# Mutating a minibinder against HypA

The target is the hydrogenase maturation factor HypA.

Target sequence: MHELPVTEKILETALAHAEQHGLSRIHSITLKIGELTDLEDRWLNHYFDYLSKDTIAAGAHLVVIRVPIVLKCNVCQTRCETTKEKMADEKCPHCGAEQRFSILSGREYFIEEMAAK

Starting binder: DEDDKVVFRLFDEDGELLTAVFYNAKKKKVSVRSKKKLKNGGFVVKLEDGVYATVYSDEDGNLYAEIEEV

Computed backbone of the complex, before any changes:
């Protein structure tokens, strides 16, 4: 279950940000979540609520923003967005190359924004 | 700079922006604005895949960023 360790890392990072700014309460955390992570909002929220009890992040609102999968064609360097379902069969829109891609984005997760006091 | 991208924002309870981190991927340059002095070694932000910055302040409140590629 991938959501638990990811949520632990998000919470740890959020608490560190607040501490390093001398803040005492986190109200919201905005997350960028890559489509290749297979992380579900429902499980992220569930584990966050559980883990954040007794911390300054208790009750903080998670806002999840999805990051699309972006491929780079290794033949012509063209970038294209794809979905998890299409990725294996993707053809370069410029040169038509198949299965010659590097993944530029879609695997990451990070905190983009916080509100805290 | 028009190519600067905001990679992190921190707001207070009144909606006032306390800290913002900007990244210019062409110049490999990080800019930081903060209304607060940063404590205990600062904080880390992700700029792009495999690239991070540590943002910190000195005793006088001057802000610095160090970029690391992994």
């Amino acid at each position: 279950m991938h959501e638990l360790p990811v949520t632990e890392k998000i919470l740890e990072t959020a608490l560190a940000h607040a501490e390093q700014h001398g803040l005492s309460r986190i109200h919201s955390i905005t997350l960028k979540i890559g489509e290749l992570t297979d992380l579900e909002d429902r499980w992220l929220n569930h584990y966050f609520d559980y883990l954040s009890k007794d911390t300054i992040a208790a009750g903080a609102h998670l806002v999840v923003i999805r990051v699309p999968i972006v491929l780079k064609c290794n033949v012509c360097q063209t970038r294209c967005e794809t979905t998890k379902e299409k990725m294996a069969d993707e053809k370069c829109p410029h040169c038509g190359a198949e299965q010659r891609f590097s993944i530029l984005s879609g695997r990451e997760y990070f905190i983009e924004e916080m509100a805290a006091k | 700079d028009e190519d600067d991208k905001v990679v992190f924002r921190l707001f207070d309870e009144d909606g006032e922006l306390l800290t913002a981190v900007f990244y210019n991927a062409k110049k490999k340059k990080v800019s930081v604005r903060s209304k607060k002095k940063l404590k205990n070694g600062g904080f880390v932000v992700k700029l792009e895949d495999g690239v991070y910055a540590t943002v910190y302040s000195d005793e006088d409140g001057n802000l610095y960023a160090e970029i690391e590629e992994v």

All structures and outcomes here are computed predictions, untested by experiment.

## p.Phe11Met

Binder Phe11, in the first strand, rests against target Glu113 and Ala115 and pairs its backbone with Met114 and Ala116. If we swap in p.Phe11Met, does the binder hold on any differently?

Yes, it is predicted to hold on better, and this design becomes the parent, the basis for further mutations. Met11 keeps the same contacts, while binder Phe8 gains target Ile111 and binder Glu13 loses its salt bridge to target Lys117. These shifts do not clearly explain the gain.

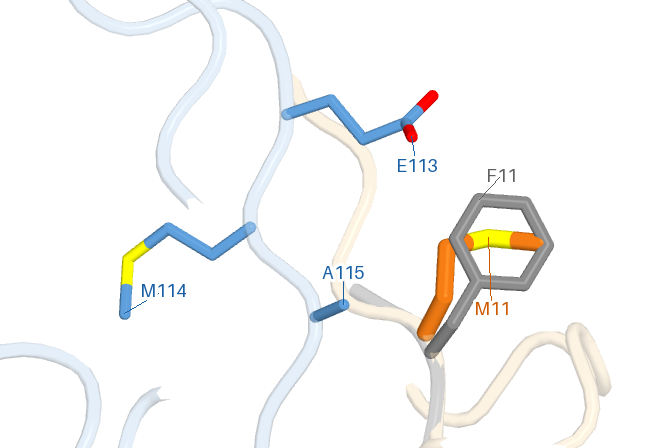
The p.Phe11Met site, with the old side chain gray, the new one orange and target Glu113, Met114 and Ala115 blue. In every panel, a dashed line is a polar contact in that particular model; the discussion ignores those that don't recur across predictions.

## p.Leu10Lys and p.Asn40Ala

Binder Leu10 nestles against target His21, Leu23 and Met114, while loop residue Asn40 grazes target Gln20. Do p.Leu10Lys and p.Asn40Ala improve, impair or maintain binding?

They are predicted to impair it severely, so the parent stays. The binder cannot be placed reliably. Burying a charged lysine in a largely nonpolar patch is a plausible cause, though neither mutation is tested alone.

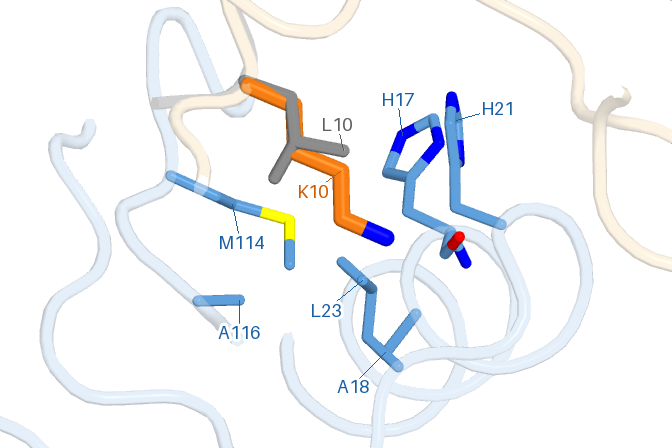
The p.Leu10Lys site, overlaid on the parent's pose near target His21, Leu23 and Met114.

## p.Phe8Thr and p.Gly42Asp

In the binder's first strand, Phe8 covers target His17, Ile111 and Met114, while loop residue Gly42 just reaches target Gln20. Is binding enhanced by p.Phe8Thr with p.Gly42Asp?

No, predicted binding is greatly diminished, and both are dropped. No dependable bound arrangement emerges. Threonine may be too small to replace the ring, and aspartate may strain a loop suited to glycine.

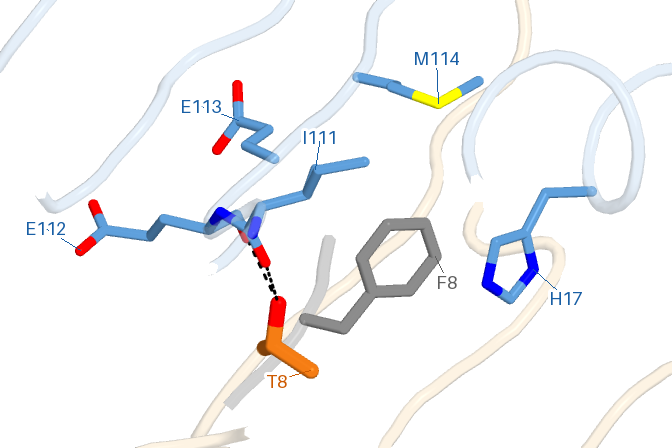
The p.Phe8Thr site beside target His17, Ile111 and Met114.

## p.Leu38Phe and p.Phe43Met

Binder loop residue Leu38 touches His21 on the target's helix, and Phe43, in the binder's fourth strand, touches target His17, Gln20 and His21. Assuming p.Leu38Phe and p.Phe43Met are introduced, is binding predicted to drop?

No, it is predicted to rise sharply, making this the new parent. Phe38 lies against target His21, and Met43 against His17 and His21. With no new partners involved, the gain may reflect a better fit from having the ring in the loop and a flexible side chain on the strand. The credit belongs to the pair.

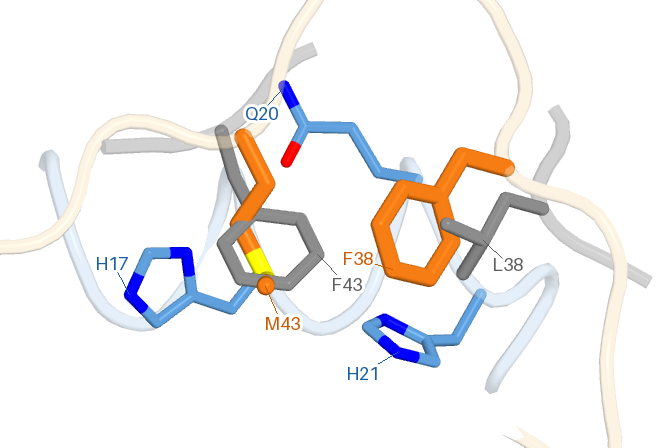
The p.Leu38Phe and p.Phe43Met sites with target His17, Gln20 and His21.

## p.Asp12Asn and p.Lys36Asp

In the binder's loops, Asp12 skims target Ala116 and Lys36 leans on target His21 and Leu23. Do p.Asp12Asn and p.Lys36Asp push affinity up or down?

Far down, by prediction, so the parent is kept. Asn12 remains marginal, Asp36 has no lasting contact, and binder Leu18 loses target Leu23, although binder Asn40 gains target Glu19 and Gln20. Aspartate probably lacks the reach of lysine's long hydrocarbon stem, but position 12 may also contribute.

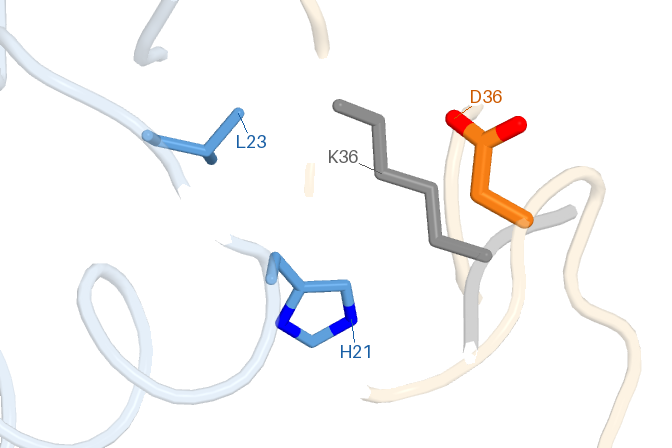
The p.Lys36Asp site with target His21 and Leu23.

## p.Val7Arg

Val7, in the binder's first strand, only brushes target Phe110, Ile111 and Glu112. Does binding get worse or better with p.Val7Arg?

Most likely neither: predicted binding is about the same, and the parent stays. Arg7 brushes the same residues, and binder Leu18 loses target Leu23. The position seems peripheral enough to tolerate a long, charged side chain.

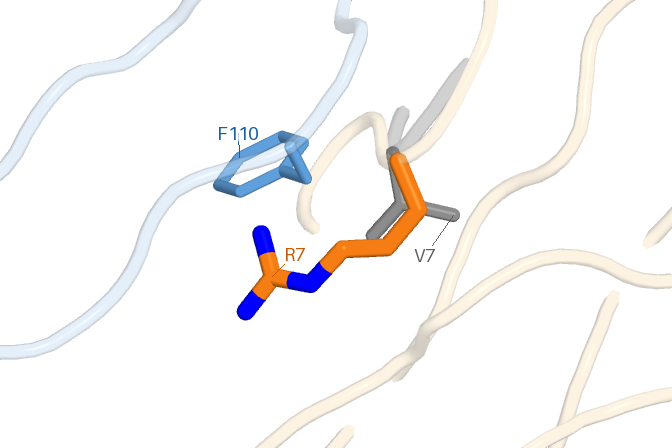
The p.Val7Arg site near target Phe110.

## p.Val7Arg, p.Met11Phe and p.Glu13Leu

Binder Val7 skims target Phe110 through Glu112, Met11 meets target Glu113 and Ala115, and loop residue Glu13 touches target Lys117. If we swap in p.Val7Arg, p.Met11Phe and p.Glu13Leu, does the binder's hold change?

Yes, the modelled hold is better, and all three enter the parent. Arg7 settles against target Phe110, Phe11 keeps the backbone pairing, and Leu13 spreads across target His27, Ala115, Ala116 and Lys117. Leucine's broader nonpolar contact is the likeliest reason, since arginine alone changes little and Phe11 reverses an earlier gain, but no design isolates it.

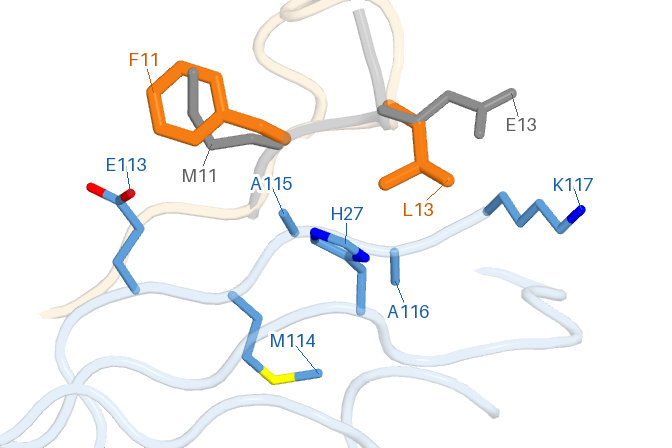
The p.Met11Phe and p.Glu13Leu sites with target His27 and Glu113 through Lys117.

## p.Leu13Glu and p.Gly42Thr

Binder Leu13 spans target His27 and Ala115 through Lys117, while the backbone of binder Gly42 hydrogen-bonds to target Gln20. Would p.Leu13Glu with p.Gly42Thr improve, impair or maintain binding?

The pair is expected to impair it and is set aside. Glu13 reaches only target Lys117, while Thr42 keeps the hydrogen bond. Binder Arg7, Lys36 and Phe38 also lose contacts. This fits a preference for leucine at 13, though replacing the glycine may carry its own cost.

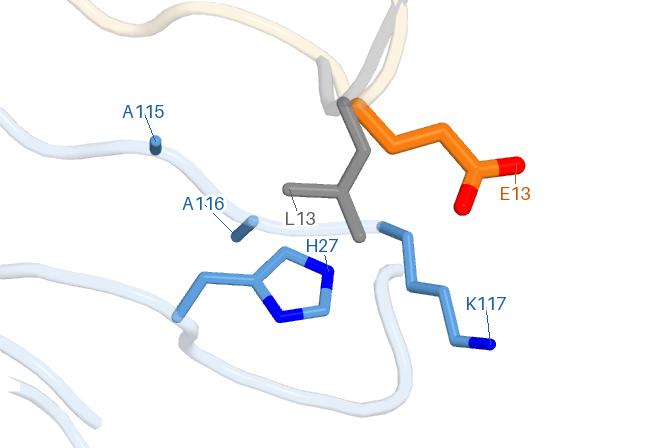
The p.Leu13Glu site with target His27, Ala115, Ala116 and Lys117.

## p.Asp12Leu

Binder Asp12 makes only glancing contact with target Ala116. Is binding enhanced by p.Asp12Leu?

No, computed binding is much diminished, and the parent stands. The binder's placement becomes uncertain, which so slight a contact does not explain. Aspartate often stabilizes turns, so it may shape the loop that presents binder Leu13.

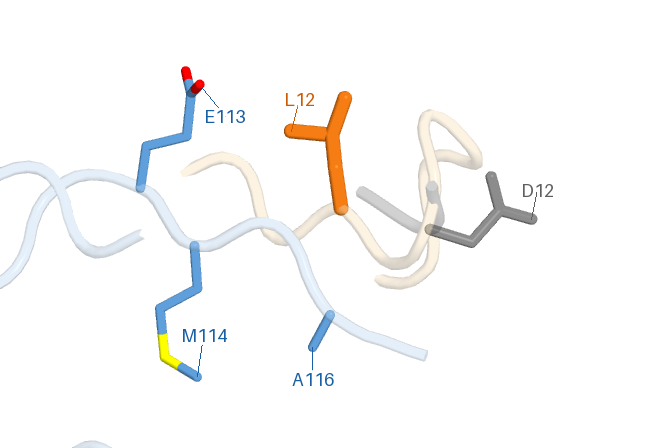
The p.Asp12Leu site, overlaid on the parent's pose near target Glu113, Met114 and Ala116.

## p.Leu18Ile and p.Asp49His

Leu18, in the binder's second strand, touches target Leu23, while loop residue Asp49 has no consistent partner on the target. Suppose p.Leu18Ile and p.Asp49His are introduced: is binding predicted to drop?

No, it is predicted to rise, and both are carried forward. Ile18 now lies against target His21, and His49 rests on target Glu108 and hydrogen-bonds to it. Trading a negative charge for a hydrogen-bond donor plausibly helps beside a glutamate, though isoleucine's fit may matter too.

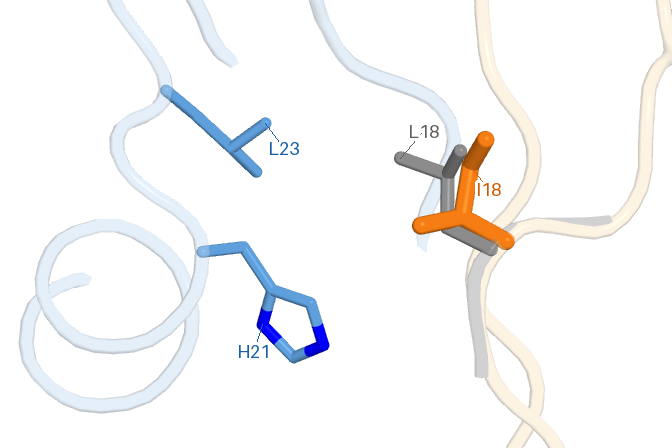
The p.Leu18Ile site with target His21 and Leu23.

## p.Asn40Gln, p.Gly42Ala and p.Val44Lys

Binder Asn40 grazes target Gln20, binder Gly42 bonds to it through the backbone, and fourth-strand Val44 skims target His17. Which way do p.Asn40Gln, p.Gly42Ala and p.Val44Lys push affinity?

Down, in the prediction, so none is kept. Gln40 gains a hydrogen bond to target Glu19, Ala42 retains the backbone bond and Lys44 stays marginal. An exposed hydrogen bond competes with water and may be worth less than the glycine flexibility given up.

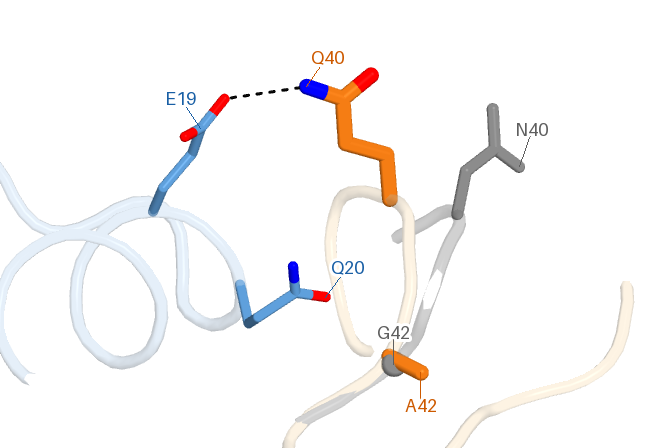
The p.Asn40Gln and p.Gly42Ala sites near target Glu19 and Gln20, with the parent overlaid on the new pose.

## p.Leu13Glu, p.Thr19Phe and p.His49Glu

Binder Leu13 covers the patch around target Ala115, while second-strand Thr19 and loop residue His49 hydrogen-bond to target His21 and Glu108, respectively. Does binding get worse or better with p.Leu13Glu, p.Thr19Phe and p.His49Glu?

Much worse, the prediction says, and the parent remains. No trustworthy complex is found. Any of the three could contribute: Glu13 gives up nonpolar surface, Phe19 replaces a hydroxyl with a bulky ring, and Glu49 may repel target Glu108.

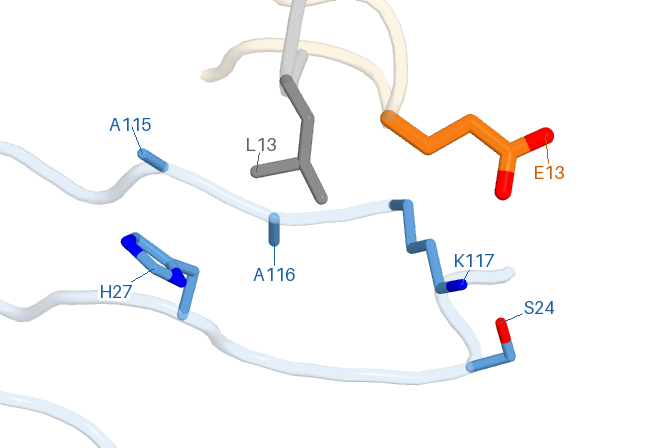
The p.Leu13Glu site, overlaid on the parent's pose near target His27 and Ala115 through Lys117.

## p.Ser34Arg and p.Asn40Tyr

Ser34, in the binder's third strand, lightly touches target His21, as binder Asn40 does target Gln20. If we swap in p.Ser34Arg and p.Asn40Tyr, does the binder hold on differently?

Yes, it is predicted to lose much of its hold, and both are discarded. Arg34 finds no stable partner, and Tyr40 leans on target Glu19. Binder Lys36 loses target His21, and binder Lys39 loses its hydrogen bond to target Gln20, suggesting that the added bulk displaces this loop.

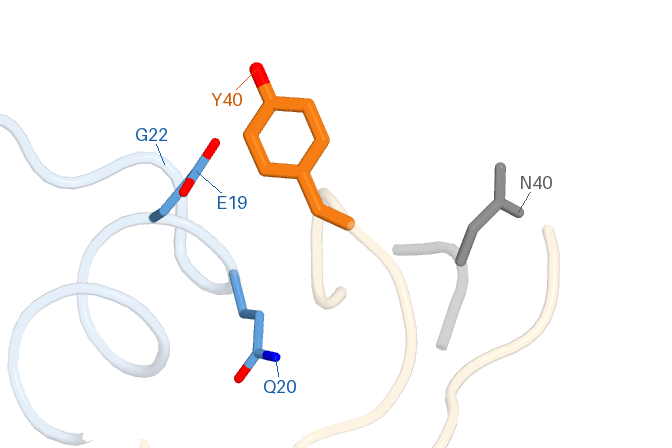
The p.Asn40Tyr site near target Glu19, Gln20 and Gly22, with the parent overlaid on the new pose.

## p.Lys36Asn and p.Phe38Ser

Binder Lys36 and Phe38 both press against target His21. Should p.Lys36Asn and p.Phe38Ser improve, impair or maintain binding?

They are expected to impair it greatly, leaving the parent unchanged. Asn36 makes no persistent contact. Ser38 hydrogen-bonds to the backbone of target Gln20, but binder Lys39 and Gly42 lose their bonds to that residue. Short polar side chains probably cannot cover the histidine as the larger ones do.

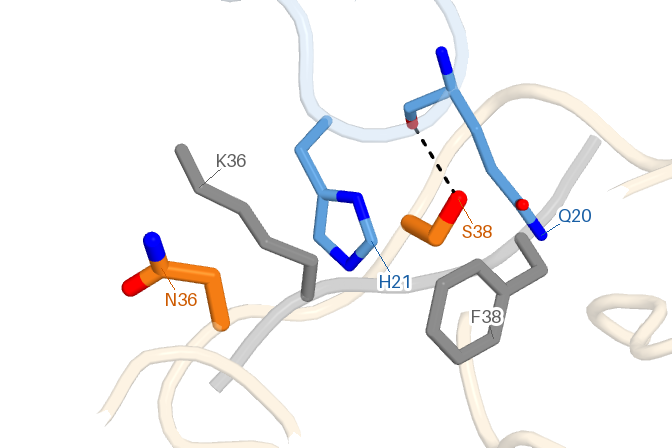
The p.Lys36Asn and p.Phe38Ser sites with target Gln20 and His21.

## p.Thr19Leu and p.Lys36Asp

Binder Thr19 hydrogen-bonds to target His21, with binder Lys36 lying against the same residue. Do p.Thr19Leu and p.Lys36Asp enhance binding?

No, modelled binding falls steeply, and neither is retained. Leu19 touches the histidine but cannot hydrogen-bond through its side chain, and Asp36 scarcely reaches it. The lost bond and the shortened side chain may both matter.

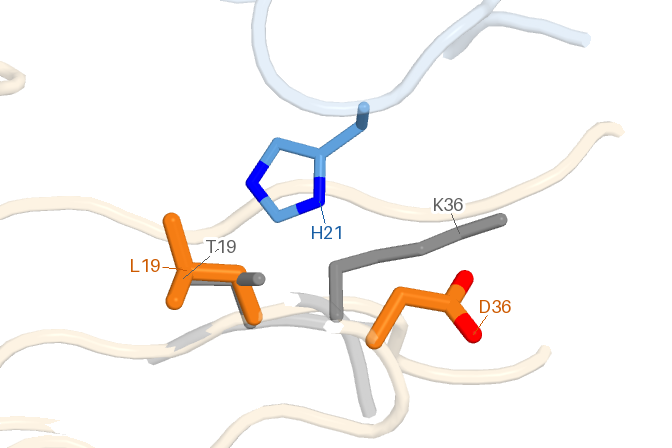
The p.Thr19Leu and p.Lys36Asp sites with target His21.

## p.Gly42Glu

Binder Gly42 meets target Gln20 through a backbone hydrogen bond. With p.Gly42Glu introduced, is binding predicted to drop?

Yes, it is predicted to drop, so glycine stays. Glu42 keeps the bond, while the backbone of binder Lys39 switches to bonding with the backbone of target Gln20. Every design replacing this glycine fares worse, suggesting that the loop prefers a shape glycine adopts most easily.

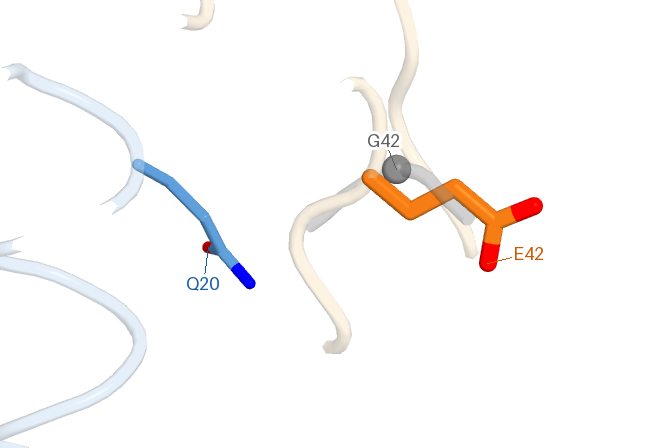
The p.Gly42Glu site with target Gln20.

## p.Phe11Tyr and p.Thr19Val

Binder Phe11 rests on target Glu113 and pairs with target Met114 and Ala116, while binder Thr19 hydrogen-bonds to target His21. Do p.Phe11Tyr and p.Thr19Val move affinity up or down?

Predicted affinity goes far down, and the parent is kept. Tyr11 preserves its contacts, Val19 touches target His21 without the hydrogen bond, and binder Lys36 loses that histidine. Since valine is nearly threonine's shape, the missing hydroxyl is the leading suspect, although tyrosine cannot be cleared.

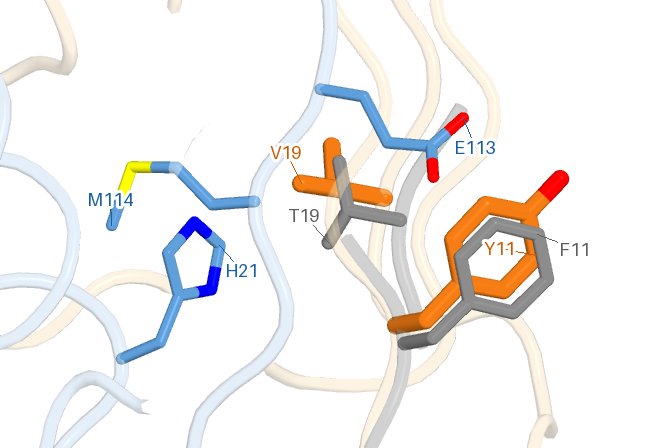
The p.Phe11Tyr and p.Thr19Val sites with target His21, Glu113 and Met114.

## What does HypA want from a binder?

The best design carries p.Val7Arg, p.Glu13Leu, p.Leu18Ile, p.Leu38Phe, p.Phe43Met and p.Asp49His. It is predicted to bind far better than the starting binder, with a confidently modelled interface.

Final binder: DEDDKVRFRLFDLDGELITAVFYNAKKKKVSVRSKKKFKNGGMVVKLEHGVYATVYSDEDGNLYAEIEEV

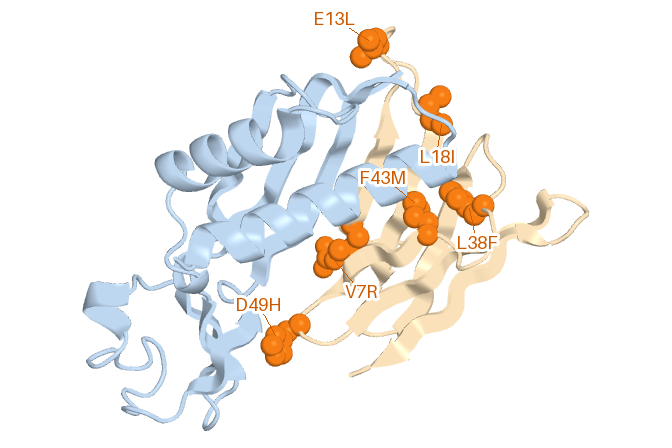
The final complex, with the target pale blue, the binder pale orange and side chains that differ from the start as orange spheres.

The predictions favor a binder strand whose backbone, at Arg9 and Phe11, pairs with target Glu112, Met114 and Ala116, with Arg9 adding a salt bridge to target Glu113. Nonpolar side chains at binder positions 8, 10 and 13 cover the neighboring surface.

On the target's helix, they favor surrounding His21 with the hydroxyl of binder Thr19, the long stem of Lys36 and the nonpolar Ile18 and Phe38. Beside these, flexible binder Met43 meets target His17 and Gln20, and the backbones of binder Lys39 and Gly42 bond to that glutamine. Target Glu108 appears to suit positive or hydrogen-bond-donating partners, here binder Lys46 and His49.

The predictions disfavor replacing binder Asp12 with leucine or Gly42 with glutamate, so even residues with little side-chain contact deserve care. Combined mutations also argue, less directly, against polar residues at binder positions 8, 10, 13 and 38, nonpolar ones at 19, short ones at 36, added bulk at 34 and 40, and negative charge at 49.